# A minibinder against a Streptosporangium hydrolase

The starting design is a 68-residue minibinder with two strands and two helices, set against an alpha/beta fold hydrolase from Streptosporangium. All structures and binding outcomes here come from computation, not measurement.

Target: MRRRESSGWDGREVTAVAGIPMYAAVLGPASAPEVVCVHGLGCSHRYFLPLARHLAPASRVVAVDLPGFGRTPGPCEPLDIRGLSLALAGWLRATGRGGAPPCCPAASWPRSRGPRTR

Starting design: SSRIRYQAADNDLVISRDEELFEKLYDKLEEFSEENLEEAIERSGLSEKELRELAEEMLDIVAEELSS

Here is the predicted structure of the unmutated complex.
Amino acid sequence: MRRRESSGWDGREVTAVAGIPMYAAVLGPASAPEVVCVHGLGCSHRYFLPLARHLAPASRVVAVDLPGFGRTPGPCEPLDIRGLSLALAGWLRATGRGGAPPCCPAASWPRSRGPRTR
Amino acid sequence: SSRIRYQAADNDLVISRDEELFEKLYDKLEEFSEENLEEAIERSGLSEKELRELAEEMLDIVAEELSS
């Protein structure tokens, strides 16, 4: 029986993206549908552990650290939002998660109320 | 169709290829993000509006890069 790590996660993935060893923590069954969680500024993958524990019976949670956060080292000068975004896109491609939906880059934040008229 | 679904939730991004999982967990993901927003504001030094705008910008850039 595989023992869960002391961090509360099942394991980790480290993937080189443009010379940066990008760290991701993993929780949940390998056979379960996958969800990737990306922390916002000021945080790290650890932020998602409570959510991951809630999701993991039905999903495999992969929580990645952006360059300069958590366990992913950053360059000497911190990346701006574009640099972080390009690193994330590179990580998604390098790990085989890179297919974008043709109709969905405008994934909307749910703030709409009431019926829509279109 | 193994499409990647994206959601910007305040400060965070969530990405999945599984539409059923995404829809079932949607409200929970939003609730989680709202519960942690105050900590994100404190740690980043940015307002809720700024954090949301940056997450949306990241989503847009990532989607564009993966489409090319």

The binder's second strand pairs with the target's edge, L13 and I15 forming backbone hydrogen bonds to target V38 and V36. Its first helix covers target Y47, F48, L51 and L55, while its second follows the target helix from I81 to R93. Each design is made from and compared with the template, the highest-ranked sequence up to that point. All replacements are in the binder.

## 1. Positions 12, 14 and 28

With D12N, V14I and K28P, the design ranks better and becomes the template. On the second strand, N12 keeps the hydrogen bond to the target G40 backbone but leaves Y47, and the larger I14 reaches target C37. In the first helix, P28 meets target H54 as lysine did. Elsewhere, binder D10 gains a salt bridge to target R113. No single replacement can be credited.

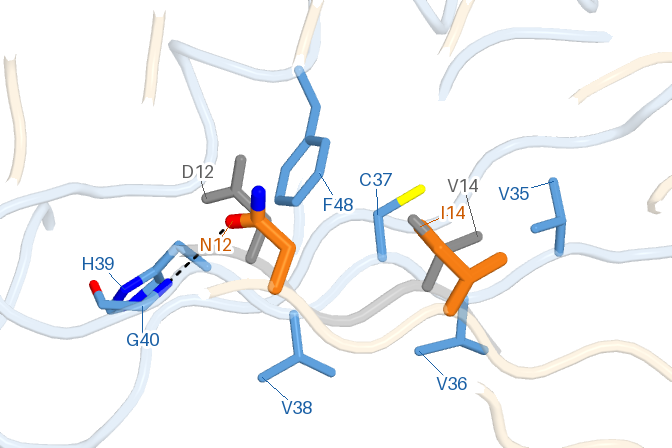
D12N and V14I near target C37, G40 and F48, with old side chains gray, new ones orange and target residues blue. Each close-up shows one of several predicted models, with close polar atoms joined by dashes; the description keeps to bonds found in a majority of the models.

## 2. Positions 25 and 29

L25V and L29F make the modelled interaction far stronger, and both pass into the template. The smaller V25 still meets target L55. L29 lay against target W109, whereas F29 settles among C37, F48 and L51. Its ring plausibly fills this hydrophobic patch more fully, although valine may contribute. The improvement comes despite the loss of binder D10's salt bridge.

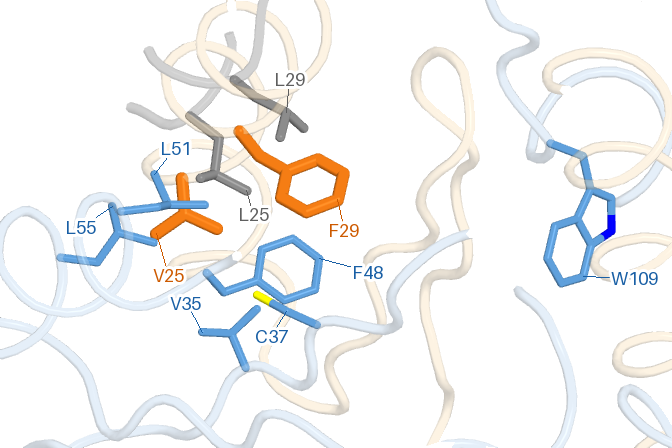
L29F and L25V with target C37, F48, L51, L55 and W109.

## 3. Positions 6, 10 and 11

The calculation favors Y6F, D10G and N11G, giving a new template. On the first strand, F6 only grazes target W109, where tyrosine rested. Loop position 10 stays free of the target, and G11 loosens the contact with target G40. The contacts do not explain the gain, though glycines may ease the turn between the strands.

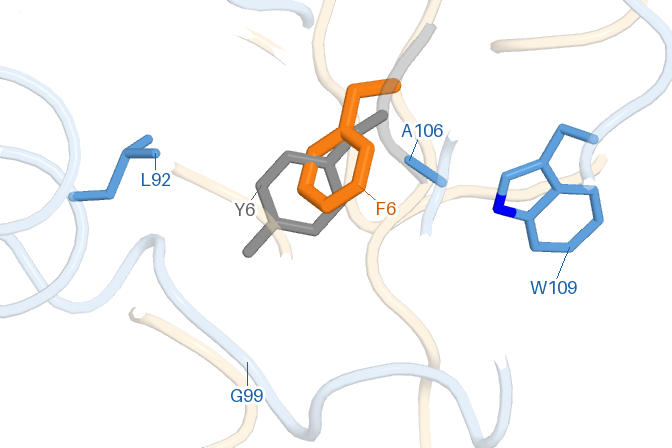
Y6F with target L92, G99, A106 and W109.

## 4. Positions 13, 54 and 57

L13M, L54K and E57N leave the ranking about the same, so the template stands. M13 preserves the pairing with target V38, which uses backbone atoms that both residues share. In the second helix, K54 and N57 still touch target I81, and the long lysine also reaches L41.

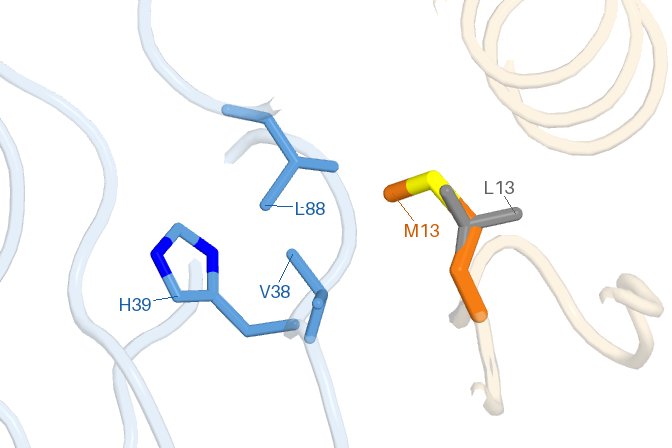
L13M with target V38, H39 and L88.

## 5. Positions 33, 46 and 65

A design carrying S33D, L46I and E65D scores far below the template and is dropped. D33 loses serine's faint contact with target Y47, while I46 stays on target L41. D65 retains the contacts with target L86, A89 and R93 and even adds a salt bridge to R93. The contacts leave the decline unexplained, though aspartate's poor helix propensity could matter at 33 and 65.

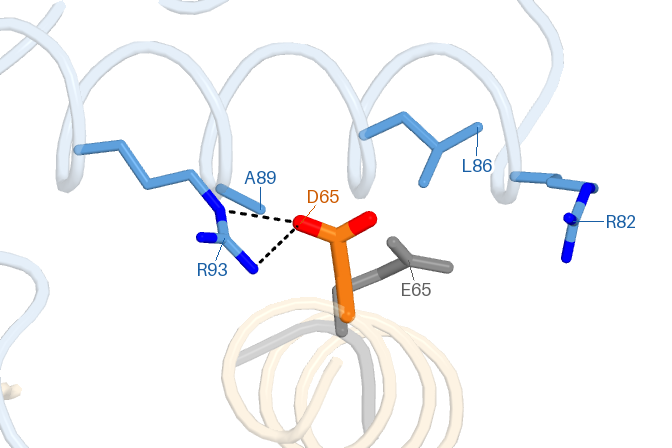
E65D with target R82, L86, A89 and R93.

## 6. Positions 52 and 54

R52L and L54A, both in the second helix, score level with the template and are not kept. Neither residue at 52 engages the target. Alanine at 54 still touches target I81, suggesting that this contact needs little bulk.

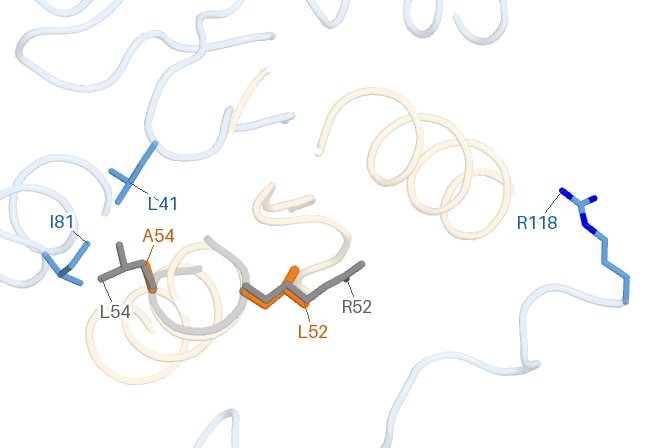
L54A and R52L with target L41, I81 and R118.

## 7. Positions 12, 46 and 65

Combining N12W, L46F and E65Q weakens the modelled interaction, and the template is retained. W12 spreads from target F48 onto H39, G40, C43 and Y47 but gives up the hydrogen bond to G40. F46 and Q65 keep their predecessors' contacts. Binder F29 and F32 lose target L51 and P50, respectively, so the bulky indole may be crowding the first helix.

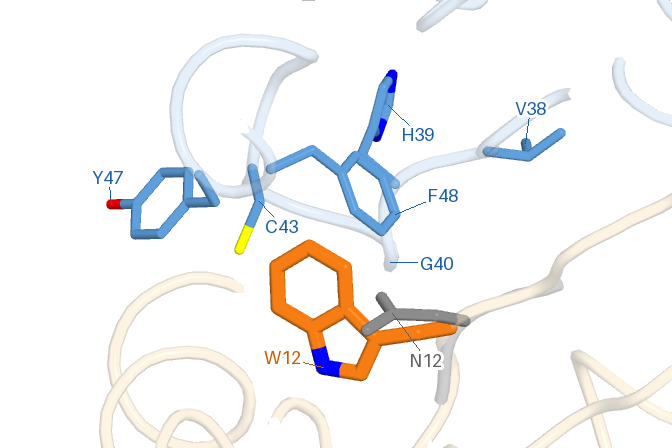
N12W with target H39, G40, C43, Y47 and F48.

## 8. Positions 12, 40 and 56

The calculation barely distinguishes N12D, A40S and E56R from the template, which remains. D12 keeps the bond to target G40 and adds one to Y47, without evident benefit. S40 only brushes the target, like the alanine before it, and the charge reversal at 56 lies outside the interface.

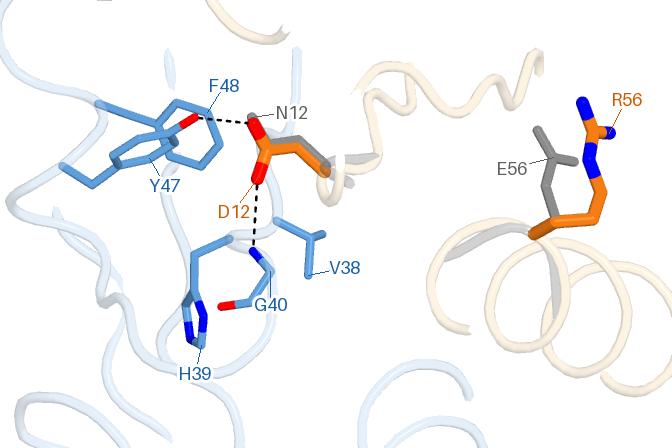
N12D and E56R with target G40, Y47 and F48, the old binder overlaid on the new pose.

## 9. Positions 11, 12 and 14

G11N, N12D and I14V restore starting residues and rank about equally, leaving the template unchanged. N11 hydrogen bonds to the backbone of target G40 and L41, and D12 to Y47, while V14 draws back from target V35. These effects may offset one another, or the three positions may simply accept either residue.

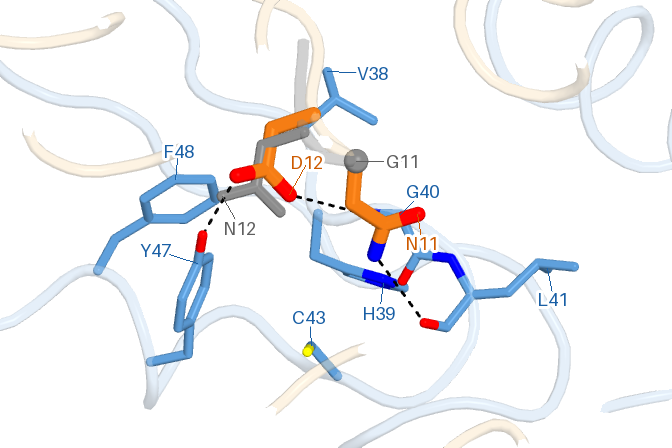
N12D and G11N with target G40, L41, Y47 and F48.

## 10. Positions 17, 39 and 57

With R17K, E39K and E57D, the score hardly moves and the template stays. In its loop, K17 preserves arginine's hydrogen bond to the target G96 backbone, though it loses G99. K39 lies against target Y47 as glutamate did, suggesting little charge preference. The shorter D57 nearly leaves target I81.

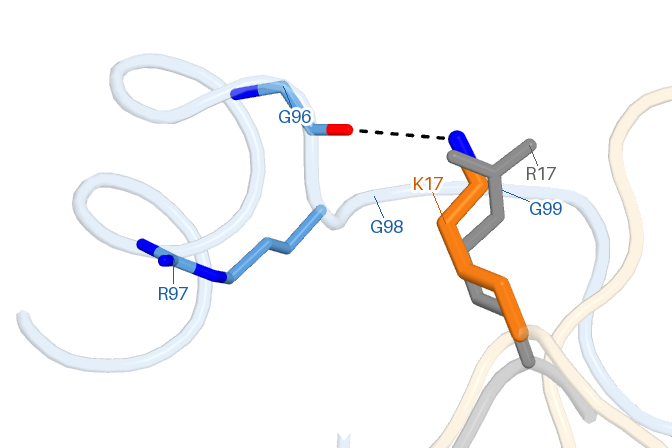
R17K with target G96, R97, G98 and G99.

## 11. Positions 4, 11 and 12

I4L, G11N and N12D are neither favored nor disfavored, and none is carried forward. L4 stays against target G98 but lacks isoleucine's backbone bond to A100. N11 and D12 again add hydrogen bonds around target G40, L41 and Y47, with no net predicted gain.

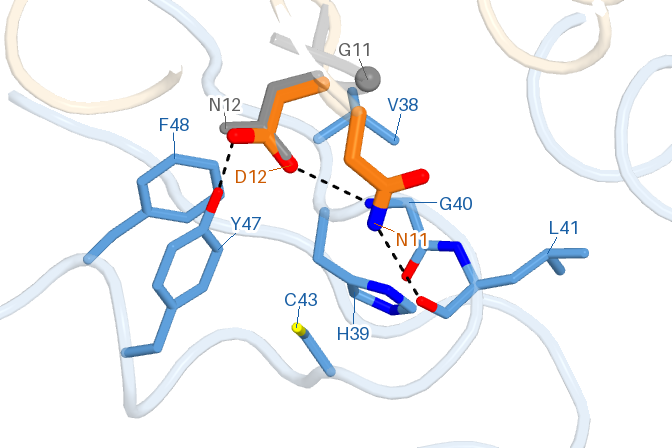
N12D and G11N with target H39, G40, L41 and Y47.

## 12. Positions 54, 56 and 67

The design with L54N, E56R and S67A ranks alongside the template and does not displace it. Polar N54 keeps target I81 and adds L41, so hydrophobicity seems optional here. Position 56 remains clear of the target, and A67 touches target P101 as serine did.

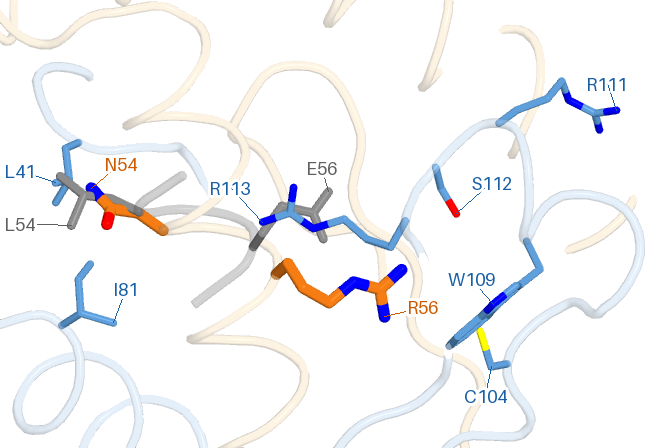
E56R and L54N with target L41, I81, R111 and R113.

## 13. Positions 25 and 30

V25K and E30R are far inferior by the score and are discarded. K25 abandons target L55, and nearby binder L21 loses target P33, E34 and S59. Position 30 makes no lasting contact before or after. The likelier cause is therefore a charge at a hydrophobic site that accepts leucine or valine, although E30R is not tested alone.

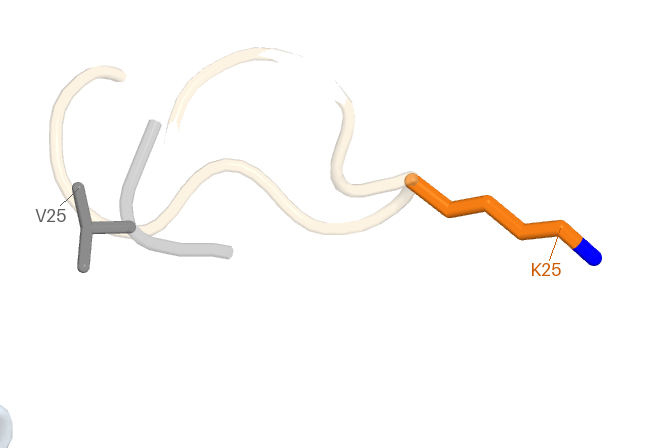
V25K, with the old binder overlaid on the new pose and no target residue near enough to draw.

## 14. Positions 46, 54 and 57

L46R, L54V and E57K leave the modelled interaction about as strong, and the template holds. R46 still meets target L41, presumably through its aliphatic stem. V54 and K57 both stay on target I81, with valine also touching L41. Binder M58 loses several contacts with the target helix, at no evident net cost.

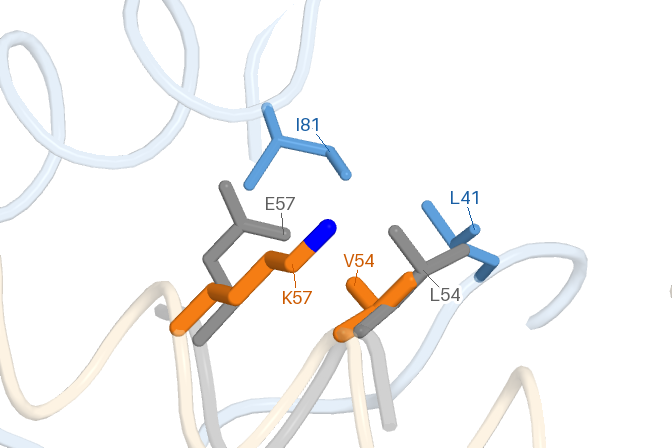
L54V and E57K with target L41 and I81.

## 15. Positions 4, 32 and 40

The calculation strongly disfavors I4M, F32R and A40P, which are set aside. F32 covered target Y47, F48, P50 and L51, but R32 merely skims Y47. M4 loses target G98 and A100, P40 meets target Y47, and the whole binder shifts. Losing the aromatic anchor is a plausible cause, though proline may also distort the first helix.

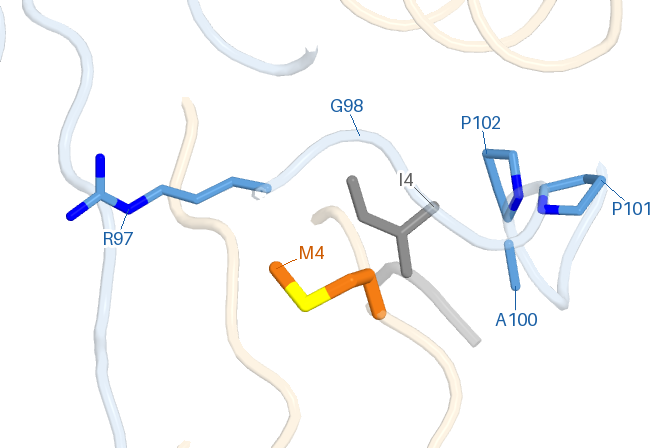
I4M with target R97, G98, A100 and P101.

## 16. Positions 4, 51 and 62

With I4W, L51I and V62L, the design ranks worse and the template is kept. W4 gains target L92 and R97 but loses the backbone bond to A100. In the second helix, I51 gives up a faint contact with target L41, L62 leaves target S85, and neighboring M58 loses target L88. Extra bulk at 4 or 62 may disturb the fit.

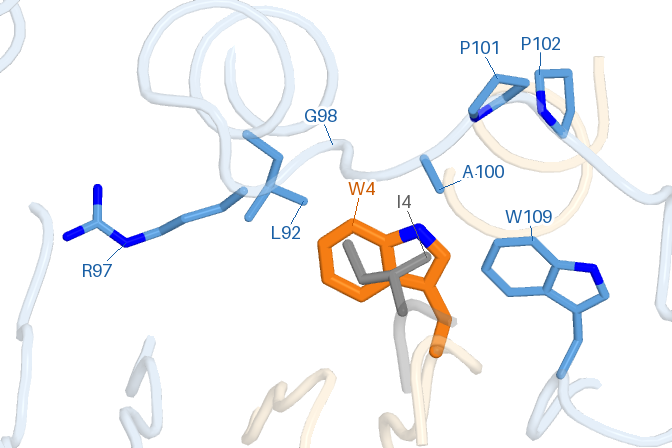
I4W with target L92, R97, G98 and A100.

## The resulting binder

Design 3 is the best overall, ranking far better than the start with a confidently predicted interface. It carries Y6F, D10G, N11G, D12N, V14I, L25V, K28P and L29F.

Final design: SSRIRFQAAGGNLIISRDEELFEKVYDPFEEFSEENLEEAIERSGLSEKELRELAEEMLDIVAEELSS

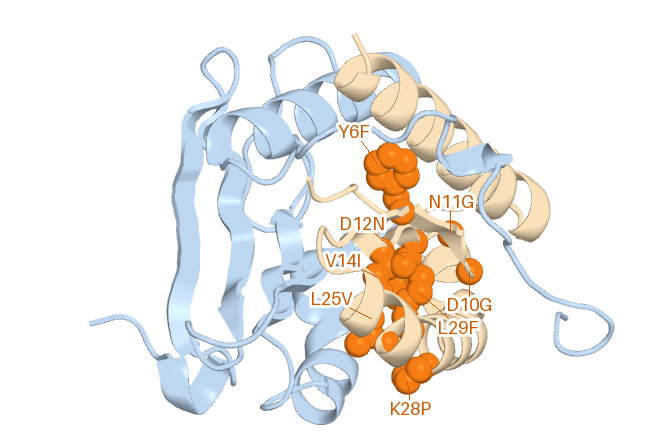
The final complex, with the target pale blue, the binder pale orange and side chains that differ from the start as orange spheres.

## What the target wants

The predictions favor a binder strand paired through positions 13 and 15 with target V38 and V36, and a hydrophobic first helix over target Y47, F48, L51 and L55. That helix does best with valine at 25 and phenylalanine at 29 and 32. Binder position 12 suits asparagine or aspartate, bonded to target G40, and 17 accepts arginine or lysine, bonded to target G96.

Binder M58, I61, V62, E65 and L66 carry the contact with the target helix from I81 to R93. Positions 54 and 57 tolerate varied side chains, and 4 accepts isoleucine or leucine.

Since replacements come in groups, the cautions are inferences. The predictions argue against a positive charge at 25 or 32, tryptophan at 4 or 12, and possibly proline at 40 or aspartate at 33 or 65. Extra hydrogen bonds or salt bridges do not by themselves ensure stronger predicted binding.